Substitutions in a minibinder against a Neptuniibacter CheW-like protein

The target was a CheW-like domain-containing protein from Neptuniibacter, or possibly one domain of it: MEPQQVSAQLTSEPEIHTIRHGFMISSYPLMIMENVRAEIVKAPPICSIPSTPEWFAGFINHRGETAPVYDLDRYLQIVDEPKENQEWVLLIDNHPNTVGVLLRQPPNSIVDPVLQTEAVTGFPDVIQQAAGQVYEYASQQWLEVDHHRLFMALKKQF

The starting binder was a 64-residue minibinder: MKFFPDASGREDVLFPLYFVRDIYRYYKERGDEEKAEEIEEAAREFLKRNGSDITEEEFEAIFR

In silico complex, binder last:
């Protein structure tokens, strides 16, 4: 009797999933670049700064780290009521370079998105200039956004 | 009201100062002195509130 082959279990690898951070700004489905640290939190108190645009929400303290927060919905002049009267902050990058984006819709975990080869247009200029690749997920196209380019462009428009 | 969150340590004081310094510089470059002054006043209030050991000379070196 030959020994049983156990190679199927030993050669099976755990399922590997690519999980990306997706978020909605108004009707625009966006996602953070791969390997960028991100965290979602319920919006803590945001301290506004005088004489700054309404699209700069201000600063928060999150676990002892101070981060600026942008309100891209107001930047685009498309502000919907928050779902369930709740706002979130998507915190992007590592301390001390963490920057937040105010969200009025809960963020999305994007699992195993499919890279698309065609560029998309029709995103607002501030987003389009920071665009990376386009992915398909859940019958929707999600635009990858380089947060460094996005935040630098916003900061120059104060 | 409060224009900055409470700071937990020196790094939490310095980062927002550097961030708004860039805004201050943009307003100064455009000649918008009123907005630049309001940003500076907010930064100074933040330092006072947090008991910072940042001196006037250090603030000037950082902020300008």
């Amino acid at each position: 009797m030959e020994p049983q082959q156990v190679s199927a279990q030993l050669t099976s690898e755990p399922e590997i999933h690519t999980i990306r951070h997706g978020f909605m700004i108004s009707s625009y489905p966006l996602m953070i670049m791969e390997n960028v640290r991100a965290e979602i939190v319920k919006a803590p108190p945001i301290c506004s700064i005088p004489s700054t645009p309404e699209w700069f929400a201000g600063f928060i303290n999150h676990r002892g780290e101070t981060a600026p927060v942008y309100d891209l919905d107001r930047y685009l002049q498309i502000v919907d009521e928050p779902k369930e009267n709740q706002e979130w902050v998507l915190l992007i990058d590592n301390h001390p370079n963490t920057v937040g984006v105010l969200l009025r819709q809960p963020p999305n975990s994007i699992v195993d998105p499919v890279l698309q080869t065609e560029a998309v247009t029709g995103f607002p200029d501030v987003i389009q200039q920071a665009a990376g690749q386009v992915y398909e997920y859940a019958s929707q196209q999600w635009l990858e956004v380089d947060h460094h380019r996005l935040f630098m462009a916003l900061k120059k428009q104060f | 009201m409060k224009f900055f969150p409470d700071a937990s340590g020196r790094e939490d004081v310095l980062f927002p100062l550097y961030f708004v310094r860039d805004i201050y510089r943009y307003y100064k470059e455009r000649g918008d002195e009123e907005k630049a002054e309001e940003i500076e006043e907010a930064a100074r209030e933040f330092l006072k509130r947090n008991g910072s050991d940042i001196t006037e000379e250090e603030f000037e070196a950082i902020f300008r």

The site centred on the target's Phe56, Phe59 and Pro68, flanked by its Cys47 to Ser51 loop, its Asn61 to Thr66 stretch, and its C-terminal Lys155, Lys156 and Phe158. The binder laid its first helix across this surface, while its N-terminal loop and second helix both reached the target around Pro50. All structures and binding outcomes here were computed, and none was measured. Each design was made from, and compared with, the best so far, called the baseline.

1. My read on isoleucine in place of Phe19, in the binder's first helix, was a loss in predicted affinity. The ring had rested against the target's Phe56, Phe59, Pro68 and Lys155. The variant could not be placed reliably, so I could only infer that a smaller, branched side chain suited this aromatic patch less well.

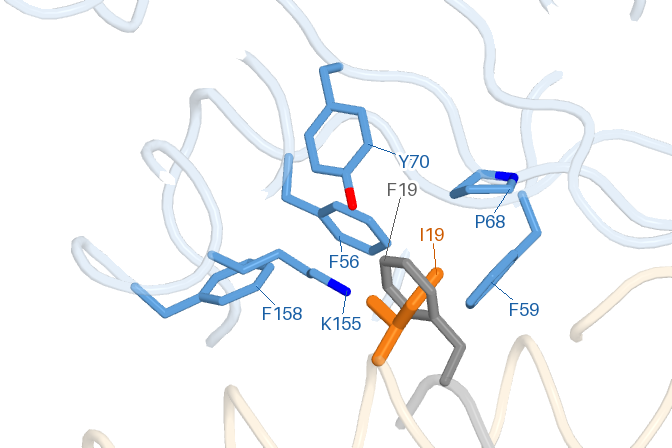
Isoleucine (orange) in place of the binder's Phe19 (gray), with target residues in blue, including Phe56, Phe59 and Pro68. Each close-up shows one of several predicted models, with close polar atoms joined by dashes; only those that persist from model to model count as bonds in the text.

2. The design with tryptophan in place of Phe3, in the binder's N-terminal loop, showed essentially unchanged predicted binding. Either ring lay against the target's Pro50, and the extra bulk found no new partner.

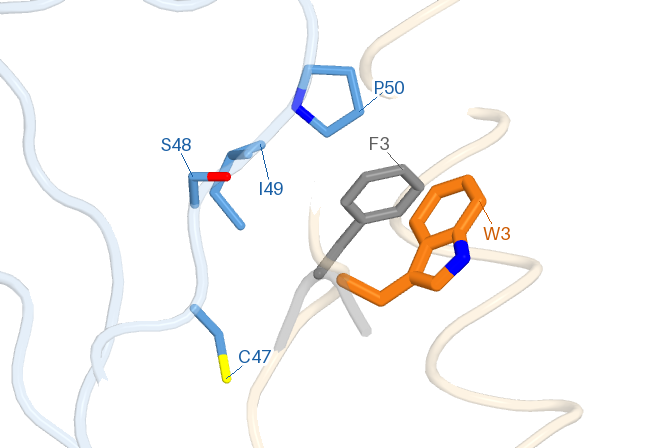
Tryptophan in place of the binder's Phe3, beside target residues Cys47 to Pro50.

3. On the prediction, leucine in place of Phe4, in the same loop, made no real difference to binding. Leucine kept the contacts with the target's Ile49 and Phe59, suggesting that an aliphatic group could serve here. Elsewhere, the binder's Glu11 reached target Pro96, and its Val20 left target Phe59.

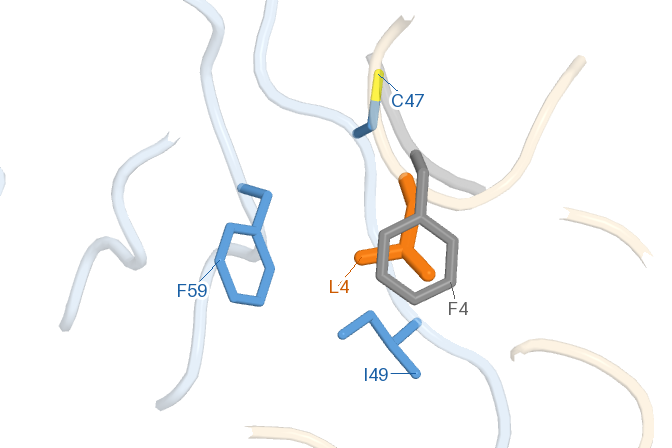
Leucine in place of the binder's Phe4, with the target's Cys47, Ile49 and Phe59.

4. With aspartate in place of the binder's Phe19, predicted binding came out far weaker than the baseline's. No trustworthy arrangement of the complex emerged. Presumably a short carboxylate, costly to strip of water, was a poor replacement for a ring lying against the target's Phe56, Phe59 and Pro68.

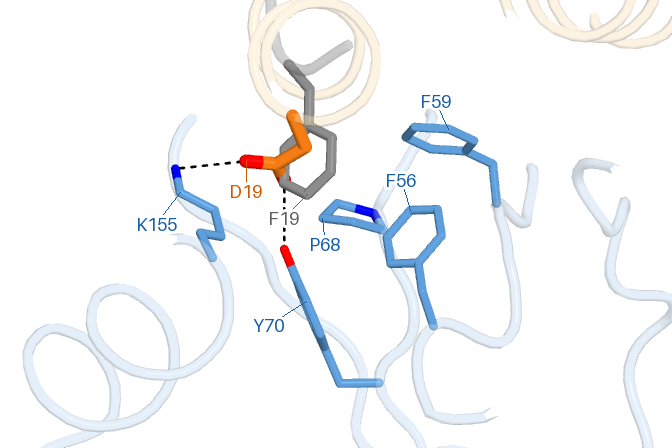
Aspartate in place of the binder's Phe19, with the target's Phe56, Phe59, Pro68 and Lys155.

5. Given methionine in place of Tyr26, in the binder's first helix, expected binding was greatly improved. Tyrosine had leaned on the target's Lys155 and Lys156, whereas methionine met Lys156 and Phe158. A flexible thioether may have fitted that aromatic ring better. Farther away, the binder's Asp12 gained a hydrogen bond to target Asn61, and its Glu38 lost packing against target Ser51. This design became the baseline.

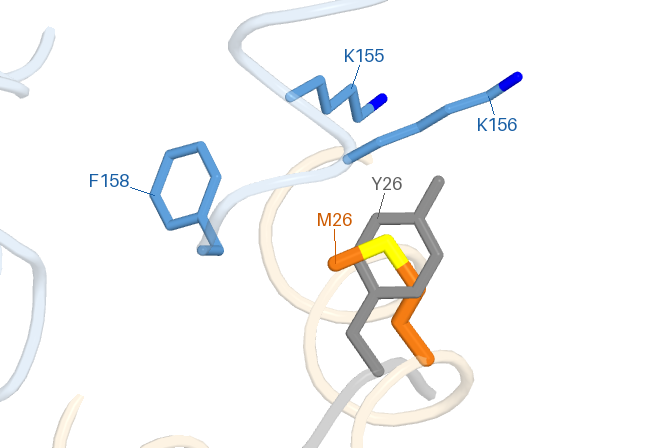
Methionine in place of the binder's Tyr26, with the target's Lys155, Lys156 and Phe158.

6. I read tryptophan in place of Phe3, with proline in place of Ala42 in the binder's second helix, as a loss in predicted affinity. In this baseline Phe3 lay along the target's Pro45, Ile46 and Cys47; tryptophan went to target Pro50, which binder position 42 still touched. The binder's Ile39 gained target Ile49, but the hydrogen bond to target Asn61 disappeared. Proline may have strained the helix, although it was not tested alone.

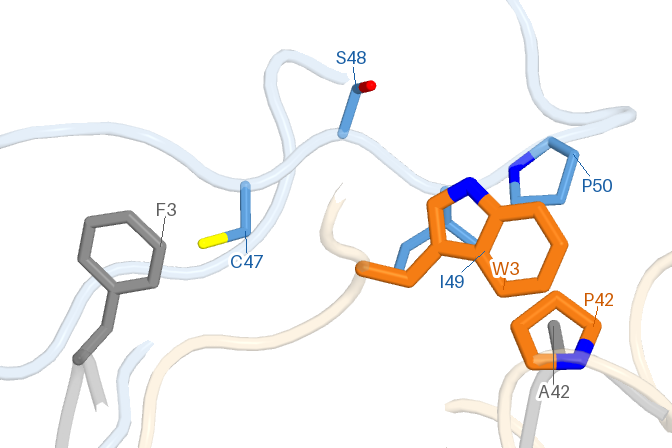
Tryptophan and proline in place of the binder's Phe3 and Ala42, near target Cys47 to Pro50, with the old binder overlaid on the new pose.

7. The design with tryptophan in place of Phe15 and threonine in place of Arg30, both in the binder's first helix, showed about the same predicted binding. Tryptophan kept the target's Pro68 and exchanged Phe59 and Thr66 for Pro96 and Asn97, hydrogen bonding to the Pro96 backbone. Threonine gave up arginine's hydrogen bonds to the target backbone at Lys156 and Phe158. A gain and a loss may have cancelled, or neither mattered much.

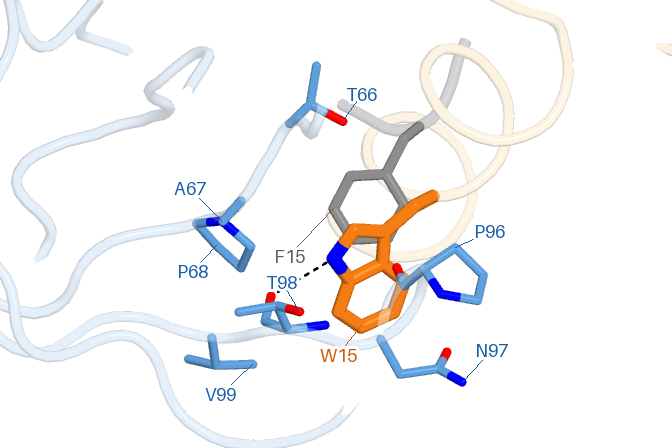
Tryptophan in place of the binder's Phe15, with the target's Thr66, Pro68, Pro96 and Asn97.

8. Leucine in place of the binder's Phe19 was predicted to make binding much weaker. Leucine still reached the target's Phe56, Phe59, Pro68 and Lys155, but missed Phe158, which the ring touched in this baseline. So large a penalty with so much retained suggested that the ring's size and flat shape mattered beyond hydrophobicity.

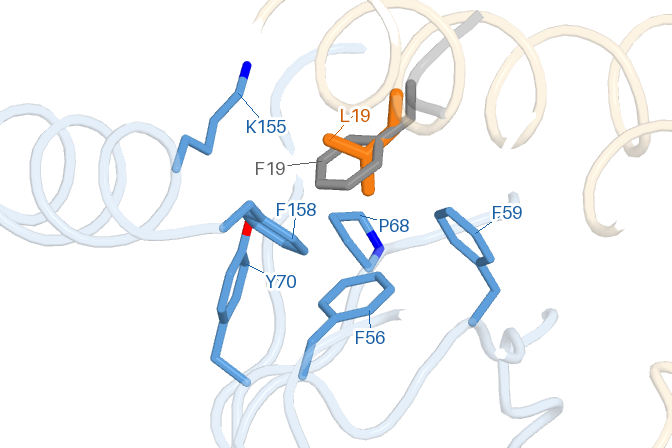
Leucine in place of the binder's Phe19, with the target's Phe56, Phe59, Pro68 and Phe158.

9. With leucine in place of the binder's Phe3, computed binding came out level with the baseline. Leucine stayed on the target's Cys47 and traded Pro45 and Ile46 for Phe59, apparently an even exchange of nonpolar surface.

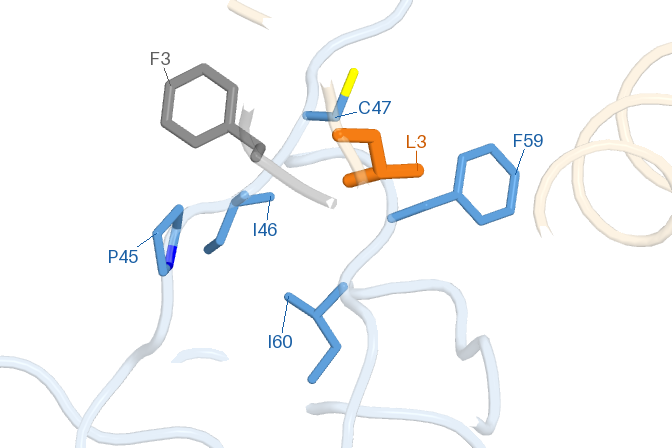
Leucine in place of the binder's Phe3, with the target's Pro45, Ile46, Cys47 and Phe59.

10. Given valine in place of the binder's Phe3, the model expected diminished binding. Valine left the target's Pro45 to Cys47 stretch for Pro50. The binder's Ser8 gained a hydrogen bond to the backbone of target Gly64, but its Asp12 lost target Asn61 and its Phe15 lost target Thr66. A short, beta-branched residue may have seated the loop less favorably.

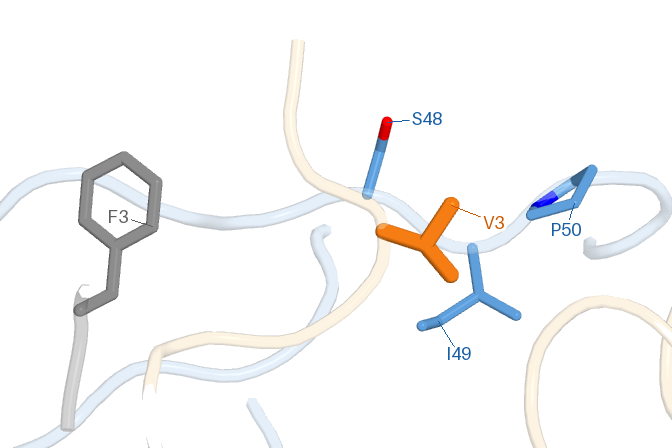
Valine in place of the binder's Phe3, near target Ser48, Ile49 and Pro50, with the old binder overlaid on the new pose.

11. My read on isoleucine in place of Phe3, with arginine in place of Glu45 in the binder's second helix, was lower predicted affinity. Isoleucine only grazed the target's Cys47 and Ser48, and the hydrogen bond to target Asn61 was again lost. Glutamate had merely brushed target Pro50, and arginine found no lasting partner. Beta branching at position 3 was a plausible cause, but the charge reversal could not be excluded.

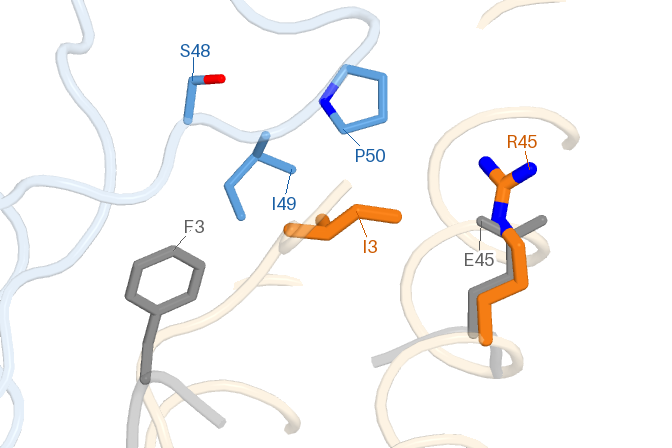
Isoleucine and arginine in place of the binder's Phe3 and Glu45, near target Ser48 to Pro50, with the old binder overlaid on the new pose.

12. The design with proline in place of the binder's Phe19 showed sharply reduced predicted binding. Proline touched the target's Phe56, Pro68 and Tyr70, giving up Phe59, Lys155 and Phe158. The binder shifted, and its Phe4 also came off target Phe59. Losing the ring was probably compounded by losing a backbone hydrogen bond within the helix.

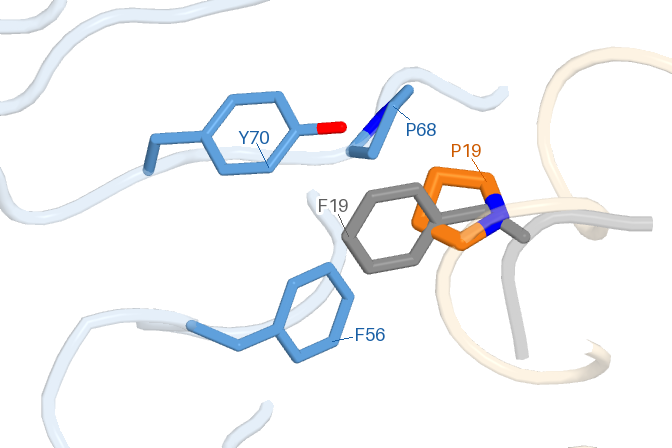
Proline in place of the binder's Phe19, near target Phe56, Pro68 and Tyr70, with the old binder overlaid on the new pose.

13. On the prediction, leucine in place of Phe3, with threonine in place of Ile23 in the binder's first helix, weakened binding. Leucine kept only the target's Cys47. Threonine retained target Phe158 but turned packing against target Lys155 into a hydrogen bond, and the binder's Asp22 lost its salt bridge to that lysine. Since the leucine alone had been neutral, the polar threonine was the likelier cause.

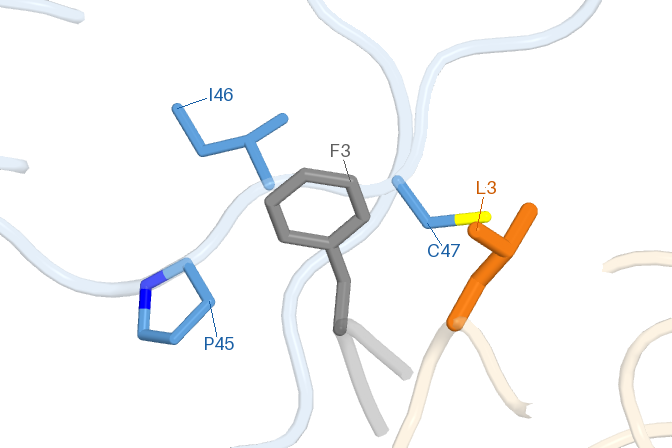
Leucine in place of the binder's Phe3, with the target's Pro45, Ile46 and Cys47.

14. With tyrosine in place of the binder's Asp12, early in the first helix, and valine in place of its Ala42, modelled binding came out weaker than the baseline's. Tyrosine replaced the hydrogen bond to the target's Asn61 with packing against Asn61 and Thr66, while valine, like alanine, touched target Pro50. Either the lost polar contact or the added bulk could have been responsible.

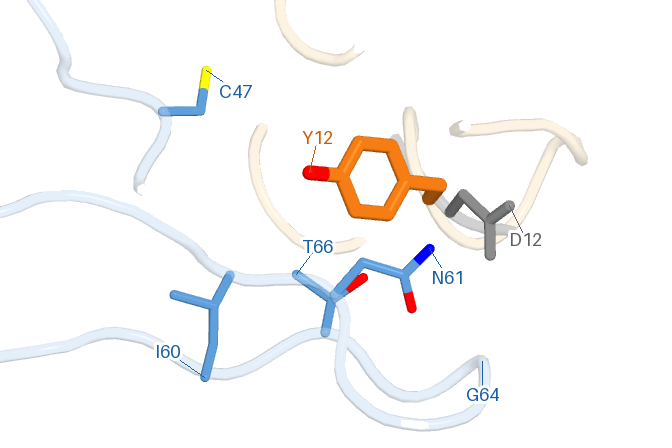
Tyrosine in place of the binder's Asp12, with the target's Asn61, Gly64 and Thr66.

15. Given valine in place of Ser8, in the binder's loop, and asparagine in place of its Asp12, expected binding improved. Serine had held no lasting contact, and valine just skimmed the target's Gly64. Asparagine exchanged the bond to target Asn61 for hydrogen bonds to the target backbone at Gly64 and Thr66, lay against Glu65, and also bonded Thr66 through its own backbone. An amide, both donor and acceptor, plausibly suited this exposed backbone, although neither substitution was tested alone. Both were carried into the baseline.

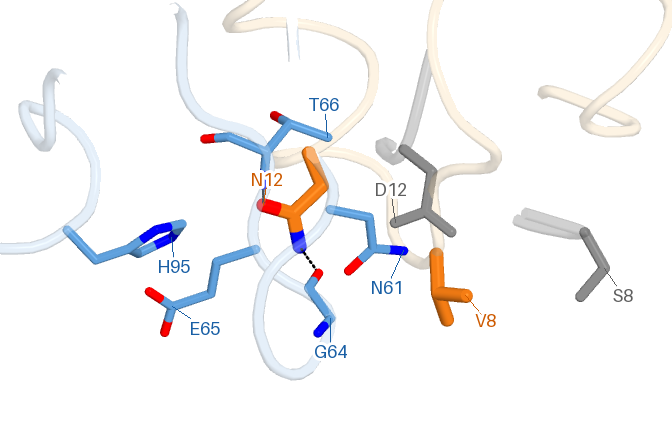
Asparagine and valine in place of the binder's Asp12 and Ser8, with the target's Asn61, Gly64, Glu65 and Thr66.

16. I read aspartate in place of the binder's loop residue Pro5, with serine in place of its Asn12, as a loss in predicted affinity. Proline had nestled against the target's Cys47, Phe59, Ile60 and Asn61; aspartate held none of them. Serine hydrogen bonded to target Asn61 and kept the main-chain bond to Thr66, but lacked the amide's bonds. The binder shifted, and its Asp6 lost a backbone bond to target Asn61. Both substitutions may have contributed.

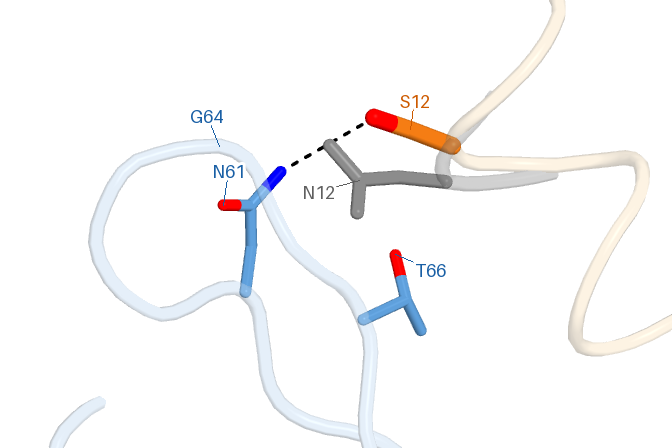
Serine in place of the binder's Asn12, near target Asn61, Gly64 and Thr66, with the old binder overlaid on the new pose.

17. The design with tryptophan in place of the binder's Phe3, now on the updated baseline, showed about the same predicted binding. Phenylalanine here lay on the target's Ile49 and Pro50, and tryptophan added Ser48 without evident benefit.

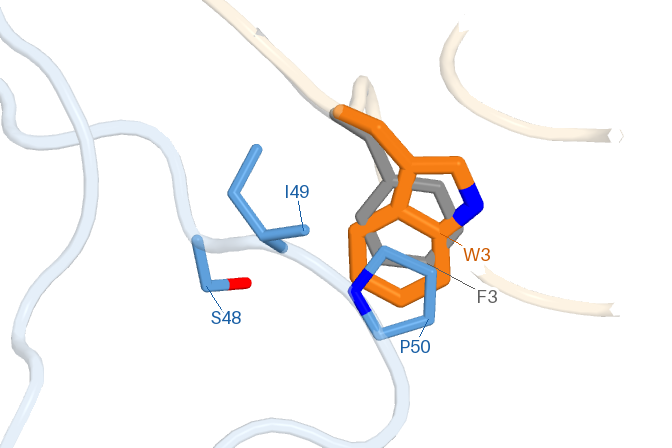
Tryptophan in place of the binder's Phe3, with the target's Ser48, Ile49 and Pro50.

The best overall was design 15, predicted to bind far better than the start, with valine in place of Ser8, asparagine in place of Asp12 and methionine in place of Tyr26: MKFFPDAVGRENVLFPLYFVRDIYRMYKERGDEEKAEEIEEAAREFLKRNGSDITEEEFEAIFR

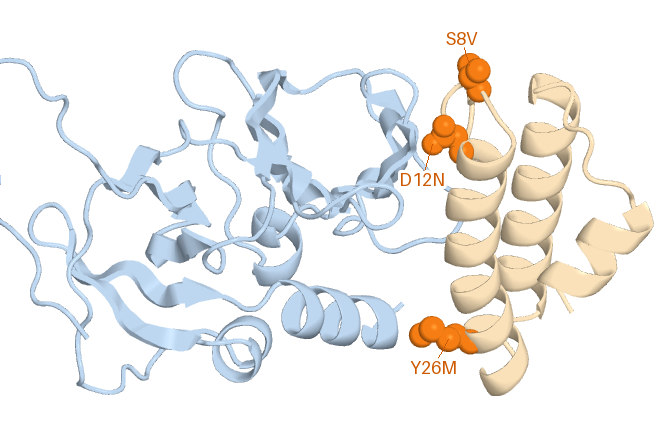
The final complex, with the target pale blue, the binder pale orange and the side chains that differ from the start as orange spheres.

The predictions favored a binder helix anchored by phenylalanine at position 19, against the target's Phe56, Phe59, Pro68 and Phe158. Near the target's C-terminus they favored methionine at binder position 26 and, less directly, a nonpolar Ile23 beside the salt-bridging Asp22. Toward the target's Gly64 to Thr66 backbone, they preferred asparagine at position 12 together with valine at 8. In the binder's loop, position 3 accepted phenylalanine, tryptophan or leucine, and position 4 phenylalanine or leucine.

They disfavored every replacement tried for the binder's Phe19, as well as valine at position 3. On the weaker evidence of paired substitutions, they also argued against isoleucine at 3, aspartate in place of Pro5, tyrosine or serine at 12, threonine at 23, and proline or valine in place of Ala42.